# Substitutions in a minibinder against a nucleotidyltransferase domain protein

The target is a polymerase beta nucleotidyltransferase domain-containing protein from Candidatus Uhrbacteria, possibly represented here by a single domain.

Target sequence: MKRDVILDSIRRLIQSELPEAEESYLFGSWAKGSAVPTSDIDIAVAGQCLLDEKKISSLRRLLETIPTLRKIDLIDLGRVDAAFREEILKHAKPL

Starting binder, 75 residues: SPEEEADEAEELFQELLEALSPQLPGLSPAEIDRMADASLAAALARRRSPAFRSPRKRELIRENLKKHLRRRAAQ

Predicted complex (target, then binder):
Amino acid sequence: MKRDVILDSIRRLIQSELPEAEESYLFGSWAKGSAVPTSDIDIAVAGQCLLDEKKISSLRRLLETIPTLRKIDLIDLGRVDAAFREEILKHAKPL
Amino acid sequence: SPEEEADEAEELFQELLEALSPQLPGLSPAEIDRMADASLAAALARRRSPAFRSPRKRELIRENLKKHLRRRAAQ
Repeated sequence: MKRDVILDSIRRLIQSELPEAEESYLFGSWAKGSAVPTSDIDIAVAGQCLLDEKKISSLRRLLETIPTLRKIDLIDLGRVDAAFREEILKHAKPL
Repeated sequence: SPEEEADEAEELFQELLEALSPQLPGLSPAEIDRMADASLAAALARRRSPAFRSPRKRELIRENLKKHLRRRAAQ
């Protein structure tokens, strides 16, 4: 599965399972252009209000069903400290 | 290139997952594991790409193939 197809699958799952996430970003090595072949795909989400933690956990489990060898990590920007949020957003790209 | 090698590994993984999924009805977890091992071994024997020379990459494909097949069988 090519990178673009994987990212499209992630977008669709976020839209269907977590519509409250009005912002979503690719971050980490993929966003910086420094990814290696087995690099994790790092995804950050945010809503206007704090996102439901049960929905986040459910979405993480659904992301594991995407047929890819790469690990997909999901971070809720509303639940990380400000320093980490700032670092994530420094190089993040809209998903 | 490293990205092309990763794409080839993903492609083989996806190909085997889709080819083997219709054969899942009636198989125990042990039978699924054996089918996955046999099919991967056969596919690797036919391929000479650098993407498959790494034991780590071959094991990554093997573990994910079994994991996804077992998940689909349980549904």

The site centers on the target's loop from Ile66 to Arg70, with helical Glu64 and Thr65, the Pro37 loop and the amino terminus nearby. The binder meets it with helix 1, which includes Glu10, Phe13 and Gln14, and helix 3, which includes Leu60, Asn64, His68 and Arg71. All substitutions are in the binder. Every structure and every effect on binding is computed rather than measured.

## Round 1: E11D + A19E

In helix 1, Glu11 grazes target Met1 and Ala19 makes no lasting contact. Would this variant bind less well than the starting design?

Prediction: No, about as well, and the starting design stays. Asp11 still grazes Met1 and Glu19 remains unengaged, so the interface probably changes little.

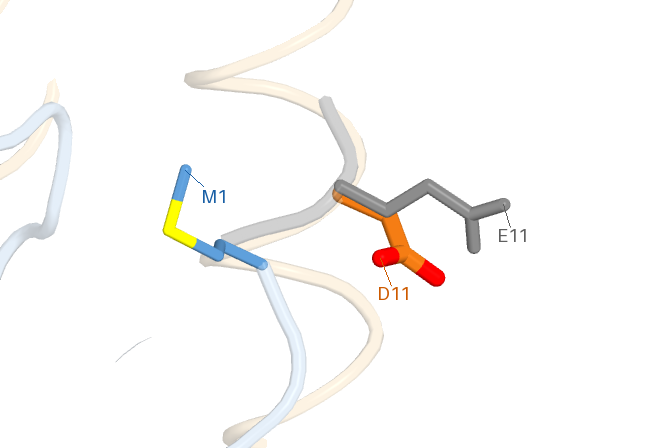
E11D beside target Met1, with the old side chain gray, the new one orange and target residues blue. These views use one predicted model apiece and draw its polar contacts as dashes; the description keeps to bonds found in a majority of the models.

## Round 2: F13K + Q14M

Binder Phe13 rests against target Pro67, Thr68 and Leu69, and Gln14 against Pro67. Is binding diminished in this variant?

Prediction: Yes, greatly, and no reliable binding arrangement emerges. Charged lysine plausibly covers this largely nonpolar patch poorly compared with an aromatic ring, though Q14M may share the blame.

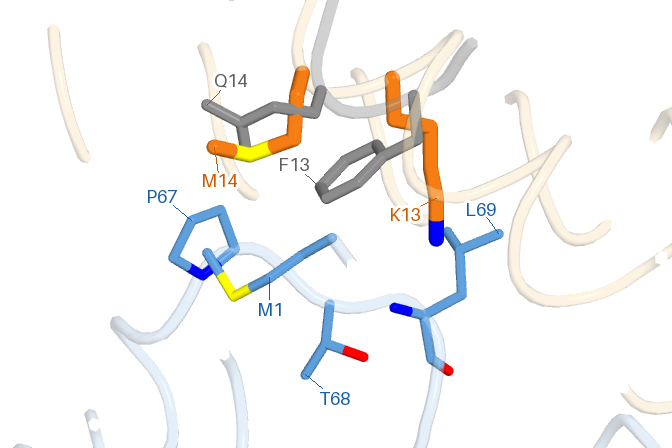
F13K + Q14M overlaid on the earlier pose, with target Met1, Pro67, Thr68 and Leu69.

## Round 3: E10Y + I61H

Binder Glu10 touches target Met1, hydrogen-bonds to Thr68 and the Leu69 backbone, and forms a salt bridge with Arg70. Binder Ile61 brushes Leu69. In which direction does the pair push binding?

Prediction: Sharply downward. The binder cannot be placed with confidence. Tyrosine lacks the charge that complements Arg70, a likely cost, although I61H is not tested separately.

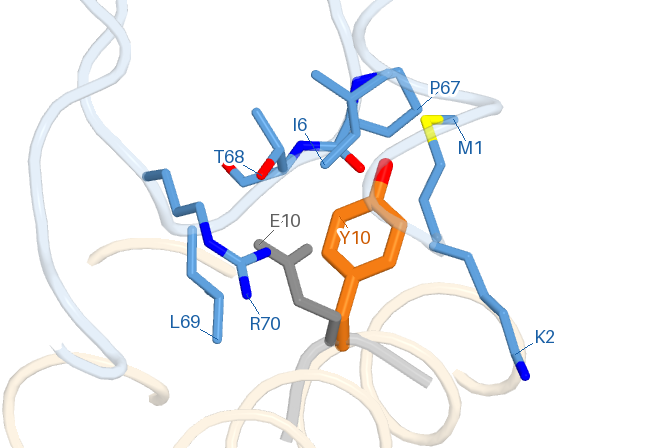
E10Y overlaid on the earlier pose, near target Met1, Thr68, Leu69 and Arg70.

## Round 4: P2L + Q14I + L60I + H68R

Binder Pro2 skims target Pro37, while Gln14, Leu60 and His68 meet target Pro67, Leu69 and Thr65, respectively. Would this variant bind less well than the best design so far?

Prediction: Yes, far less well. Its placement is uncertain, so contacts offer no explanation. Isoleucine branches close to the backbone and might fit these helical positions poorly.

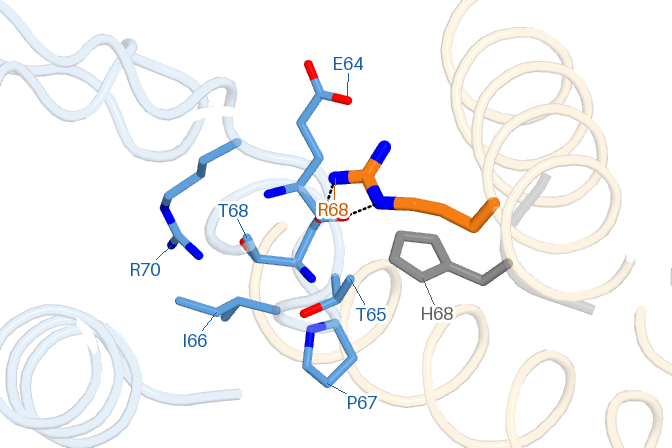
H68R with target Glu64, Thr65 and Pro67.

## Round 5: R71I

In helix 3, Arg71 hydrogen-bonds to the backbone of target Glu64 and leans on Thr65. Is binding diminished in the R71I variant?

Prediction: No, it is enhanced, and R71I is carried forward. Ile71 gives up the hydrogen bond but stays against Thr65, and binder His68 gains contact with target Pro67. A compact hydrophobic side chain may let the helix settle better than flexible arginine does.

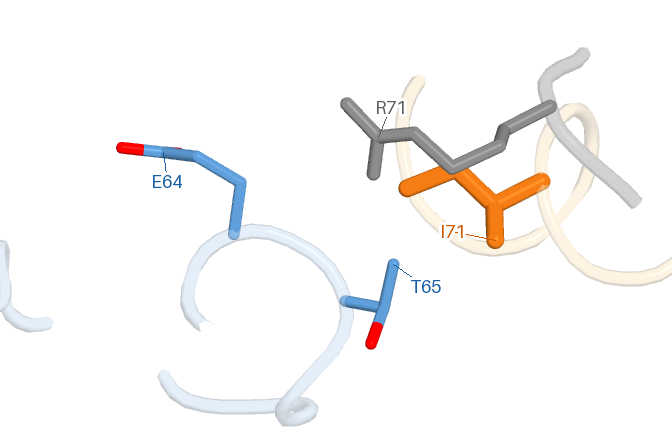
R71I with target Glu64 and Thr65.

## Round 6: A6G + Q14G

Binder Ala6 sits against target Pro37. Gln14 now touches target Met1 and hydrogen-bonds to the Pro67 backbone. Which way do these glycines push binding?

Prediction: Upward, and both are kept. Gly6 only brushes Pro37, and Gly14 has no persistent contact. The contacts do not explain this gain, and glycine usually destabilizes helices.

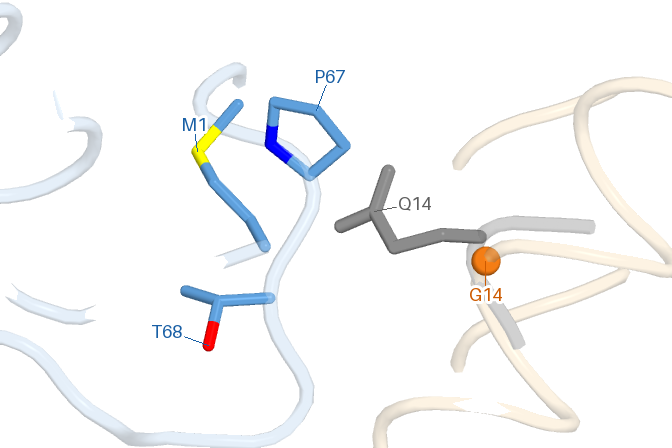
Q14G with target Met1, Pro67 and Thr68.

## Round 7: E10D

Binder Glu10 pairs with target Arg70, lies against Thr68, and hydrogen-bonds to Thr68 and the Met1 and Leu69 backbones. Would E10D bind less well than the best design so far?

Prediction: Yes, far less well. Asp10 retains the polar interactions but loses the packing against Thr68, while binder Asp7 gains a salt bridge to Arg70. The shorter side chain may fit less snugly in this setting, though the contacts hardly account for so large a drop.

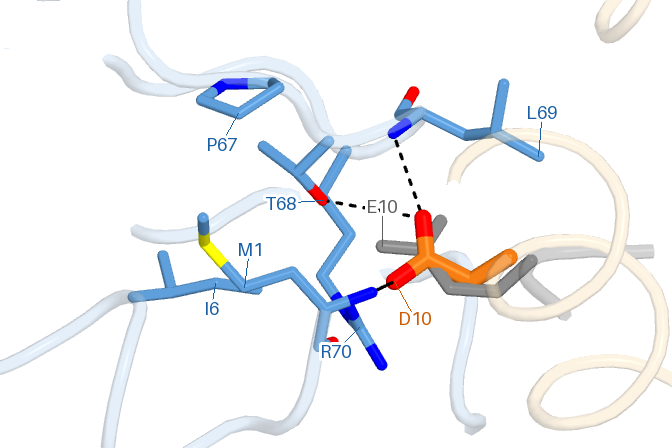
E10D with target Met1, Thr68, Leu69 and Arg70.

## Round 8: D7M + L17F + N64W + H68N

In helix 1, Asp7 contacts target Pro37 and Leu17 grazes Pro67. In helix 3, Asn64 meets target Leu69, and His68 spans Thr65 and Pro67. Is binding diminished in this variant?

Prediction: Yes, severely, with no dependable model of the complex. Bulky tryptophan could crowd the loop, or asparagine could cover less of it than histidine, but no single cause is isolated.

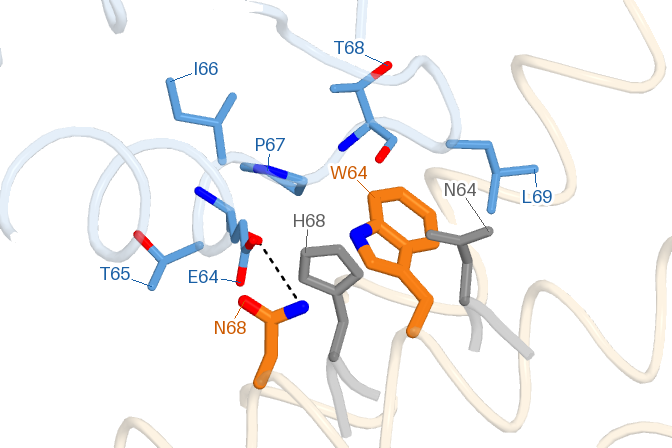
N64W + H68N with target residues Glu64 through Leu69.

## Round 9: A9V + E10D

Binder Ala9 lightly touches target Leu69, while Glu10 engages target Met1, Thr68, Leu69 and Arg70. In which direction does this pair push binding?

Prediction: Steeply downward, leaving the binder's position unresolved. Since E10D alone is harmful in the same design, it is the likelier cause, and valine does not rescue it.

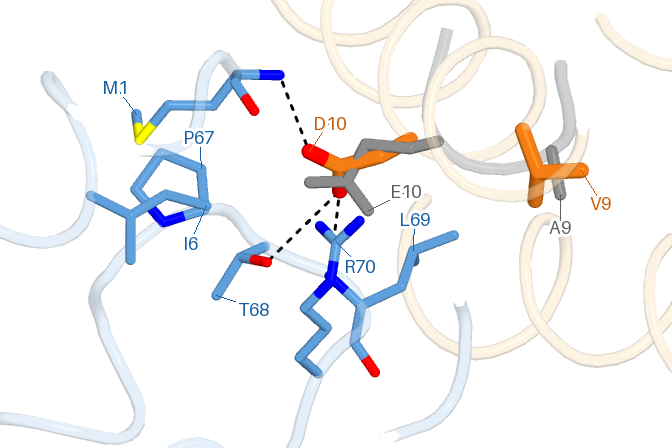
A9V + E10D with target Met1, Thr68, Leu69 and Arg70.

## Round 10: A9V + E11D + G14Y + K57H

Binder Ala9 grazes target Leu69, while Glu11, Gly14 and Lys57 have no stable partner on the target. Would this variant bind less well than the best design so far?

Prediction: No, it would bind better, and all four substitutions are kept. Tyr14 lies against target Met1 and Pro67 and hydrogen-bonds to the Pro67 backbone. Asp11 forms a salt bridge with target Lys2. Val9 remains marginal and His57 unengaged.

Binder Glu10 loses its hold on target Thr68 and Leu69. The new ring and charge pair probably outweigh that loss.

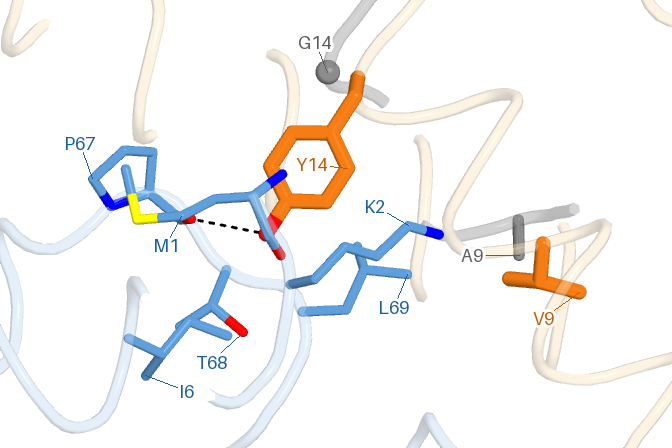
A9V + G14Y with target Met1, Lys2, Pro67 and Leu69.

## Round 11: Y14Q + N64R

Binder Tyr14 engages target Met1 and Pro67, and Asn64 rests on target Leu69. Is binding diminished in this variant?

Prediction: Yes, greatly. Gln14 keeps the Met1 contact and backbone hydrogen bond but no longer packs against Pro67. Arg64 touches target Leu69 and Lys71 and hydrogen-bonds to the Leu69 backbone. Binder Val9 and Glu10 gain contacts, but binder Lys67 and His68 lose packing against target Glu64, Thr65 and Pro67. Covering that stretch may matter more than adding hydrogen bonds.

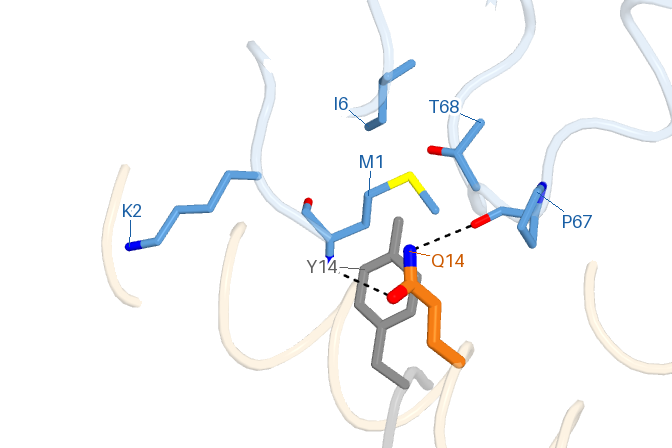
Y14Q with target Met1, Lys2 and Pro67.

## Round 12: D11E

Binder Asp11 forms a salt bridge with target Lys2. In which direction does D11E push binding?

Prediction: Downward. Glu11 carries the same charge but makes no lasting contact, suggesting that the shorter aspartate positions its carboxylate better. The neutral result in round 1 fits, since Asp11 forms no such bridge there.

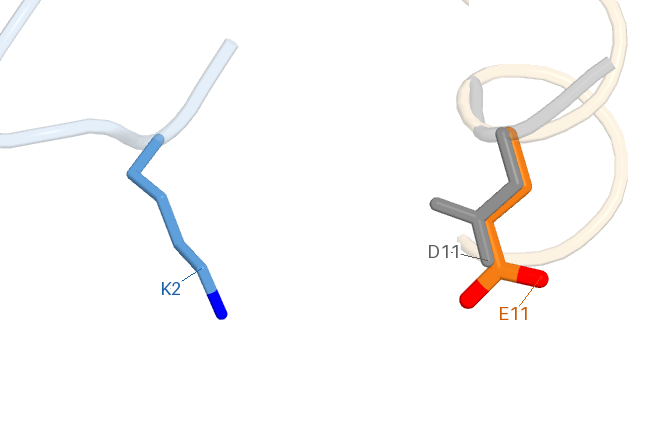
D11E with target Lys2.

## Round 13: E10D + R58Q

Binder Glu10 now retains just its salt bridge to target Arg70, and Arg58 in helix 3 has no regular contact. Would this variant bind less well than the best design so far?

Prediction: No, it would bind better, and both substitutions are kept. Asp10 pairs with Arg70 and also with target Lys2, which it rests against. Gln58 stays unengaged, making E10D the likelier contributor, though it is not isolated.

Unlike in rounds 7 and 9, Glu10 has no Thr68 packing left to lose, which may explain the reversal.

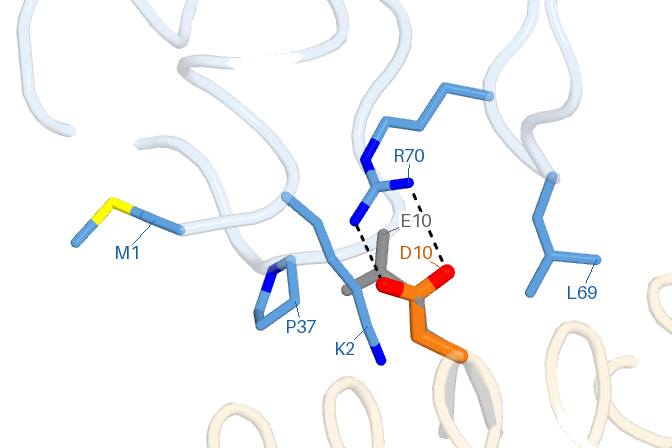
E10D with target Lys2, Leu69 and Arg70.

## Round 14: Y14Q + K67E

Binder Tyr14 now lies against target Lys2 and Pro67, keeping its backbone hydrogen bond. Binder Lys67 forms a salt bridge with target Glu64. Is binding diminished in this variant?

Prediction: Yes, drastically, and no trustworthy pose is found. Glutamate would be expected to repel Glu64, while glutamine removes the aromatic surface. Either could contribute.

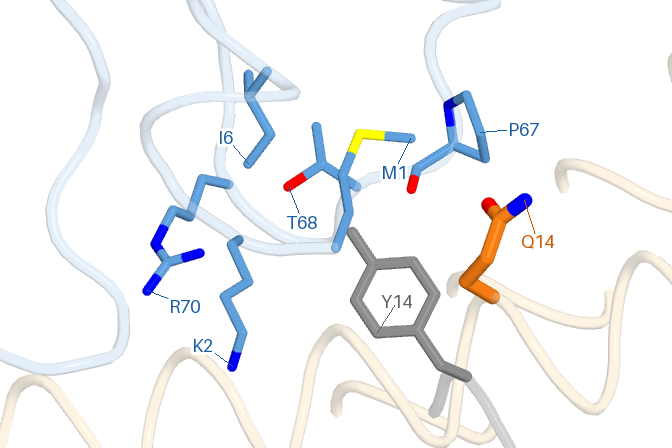
Y14Q with target Lys2, Pro67 and Thr68.

## Round 15: E3T + D7E + N64F + K67N

Binder Glu3 contacts target Pro37, which Asp7 only skims. Binder Asn64 meets target Leu69, and Lys67 pairs with target Glu64. Which way does this set push binding?

Prediction: Downward. Thr3 and Glu7 both contact Pro37, Phe64 covers target Leu69 and Arg70, and binder Asp10 reaches Leu69. Asn67, however, scarcely meets Glu64. The lost salt bridge plausibly outweighs the added packing.

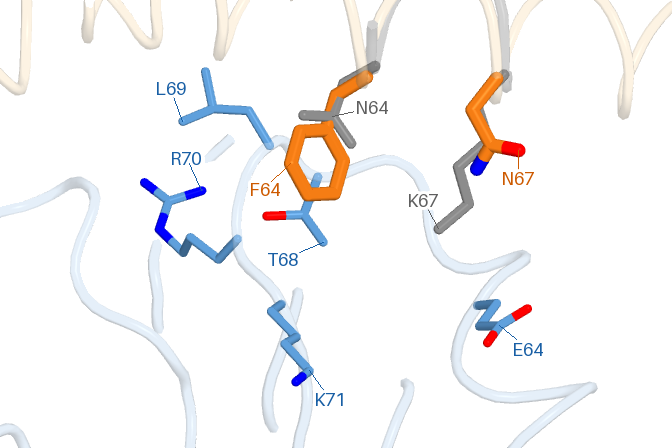
N64F + K67N with target Glu64, Leu69 and Arg70.

## Round 16: D7S + F13L + I61F + R72E

Binder Phe13 covers target Pro67, Thr68 and Leu69. Asp7, Ile61 and Arg72 brush target Pro37, Leu69 and Pro67, respectively. Would this variant bind less well than the best design so far?

Prediction: Yes, far less well, with no convincing placement. Phe13 is the only substantial contact altered, hinting that leucine cannot replace its broad ring, although the other substitutions may matter.

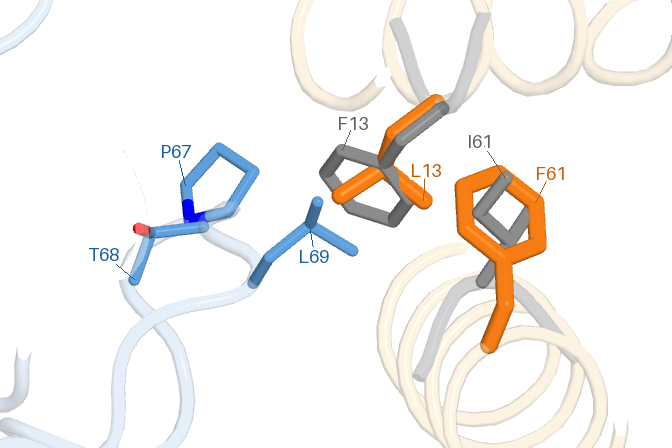
F13L + I61F overlaid on the earlier pose, with target Pro67, Thr68 and Leu69.

## Round 17: E3A + D10S + Y14I + K67S

Binder Glu3 touches target Pro37, Asp10 bridges target Lys2 and Arg70, Tyr14 covers Lys2 and Pro67, and Lys67 pairs with target Glu64. Is binding diminished in this variant?

Prediction: Yes, greatly. Ala3 and Ser67 disengage, Ser10 hydrogen-bonds only to the backbone of target Met1, and Ile14 keeps just the Pro67 packing. Binder Asp11 loses its salt bridge and His68 its packing. Losing the charge pairs probably loosens both helices' grip.

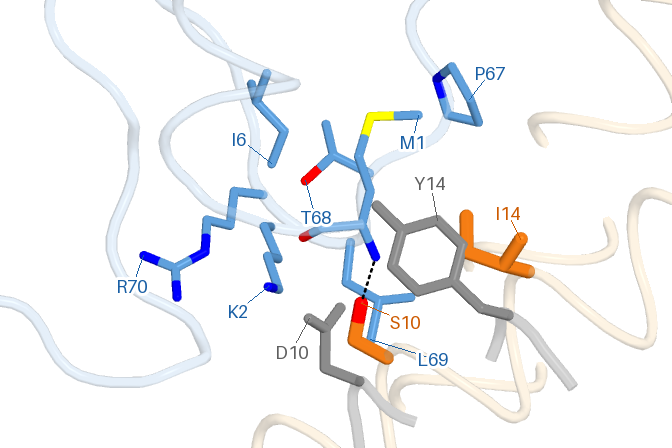
D10S + Y14I with target Met1, Lys2, Pro67 and Arg70.

## Round 18: D10Y + Y14N + R56Q + L60A

Binder Asp10 pairs with target Lys2 and Arg70, and Tyr14 engages Lys2 and Pro67. In helix 3, Arg56 grazes target Thr38, and Leu60 sits against Thr38 and Leu69. In which direction does this set push binding?

Prediction: Far downward. Tyr10 touches Lys2 without any salt bridge, Asn14 and Gln56 are unengaged, and Ala60 hardly reaches Leu69. Binder Lys67 also loses packing against target Glu64. Lost charge pairing and reduced nonpolar coverage probably combine.

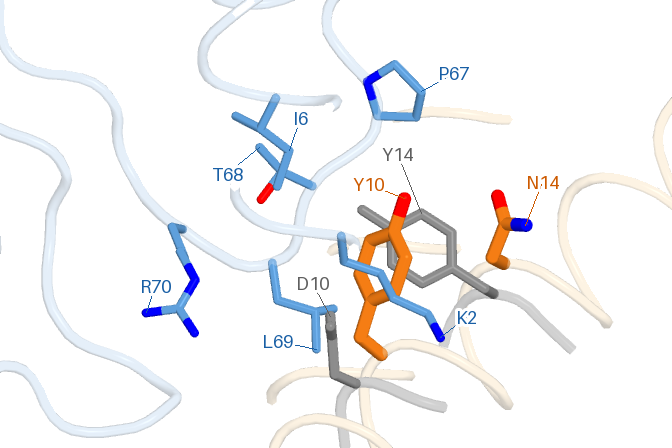
D10Y + Y14N with target Lys2, Pro67 and Arg70.

## What this target wants from a binder

The best design overall comes from round 13 and is predicted to bind far better than the start. It carries A6G + A9V + E10D + E11D + Q14Y + K57H + R58Q + R71I.

Final sequence: SPEEEGDEVDDLFYELLEALSPQLPGLSPAEIDRMADASLAAALARRRSPAFRSPRHQELIRENLKKHLRIRAAQ

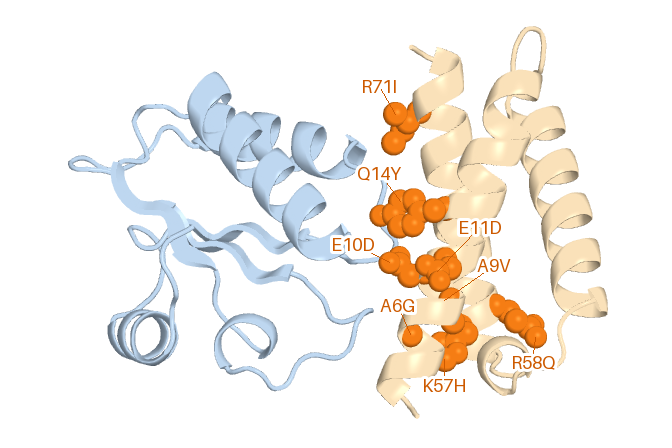
The final complex, with the target pale blue, the binder pale orange and side chains that differ from the start as orange spheres.

The predictions favor aromatic residues at binder positions 13 and 14: phenylalanine across target Pro67, Thr68 and Leu69, and tyrosine against Lys2 and Pro67. Along helix 3, they favor Leu60 and Asn64 beside target Leu69, His68 over target Thr65 and Pro67, and hydrophobic Ile71 against Thr65.

Around this packing, they favor complementary charges: binder Asp10 with target Lys2 and Arg70, Asp11 with target Lys2, and Lys67 with target Glu64. The preferred acid at position 10 depends on its surroundings, with glutamate favored while it packs against target Thr68 and aspartate in the later interface.

The predictions disfavor lengthening Asp11 once it pairs with Lys2. They also disfavor variants that remove either aromatic ring, drop the charge at 10 or 67, replace Leu60 or His68, or enlarge Asn64. Those warnings come from combined substitutions, so each is less certain than the preferences for Ile71 and Asp11, which are tested alone.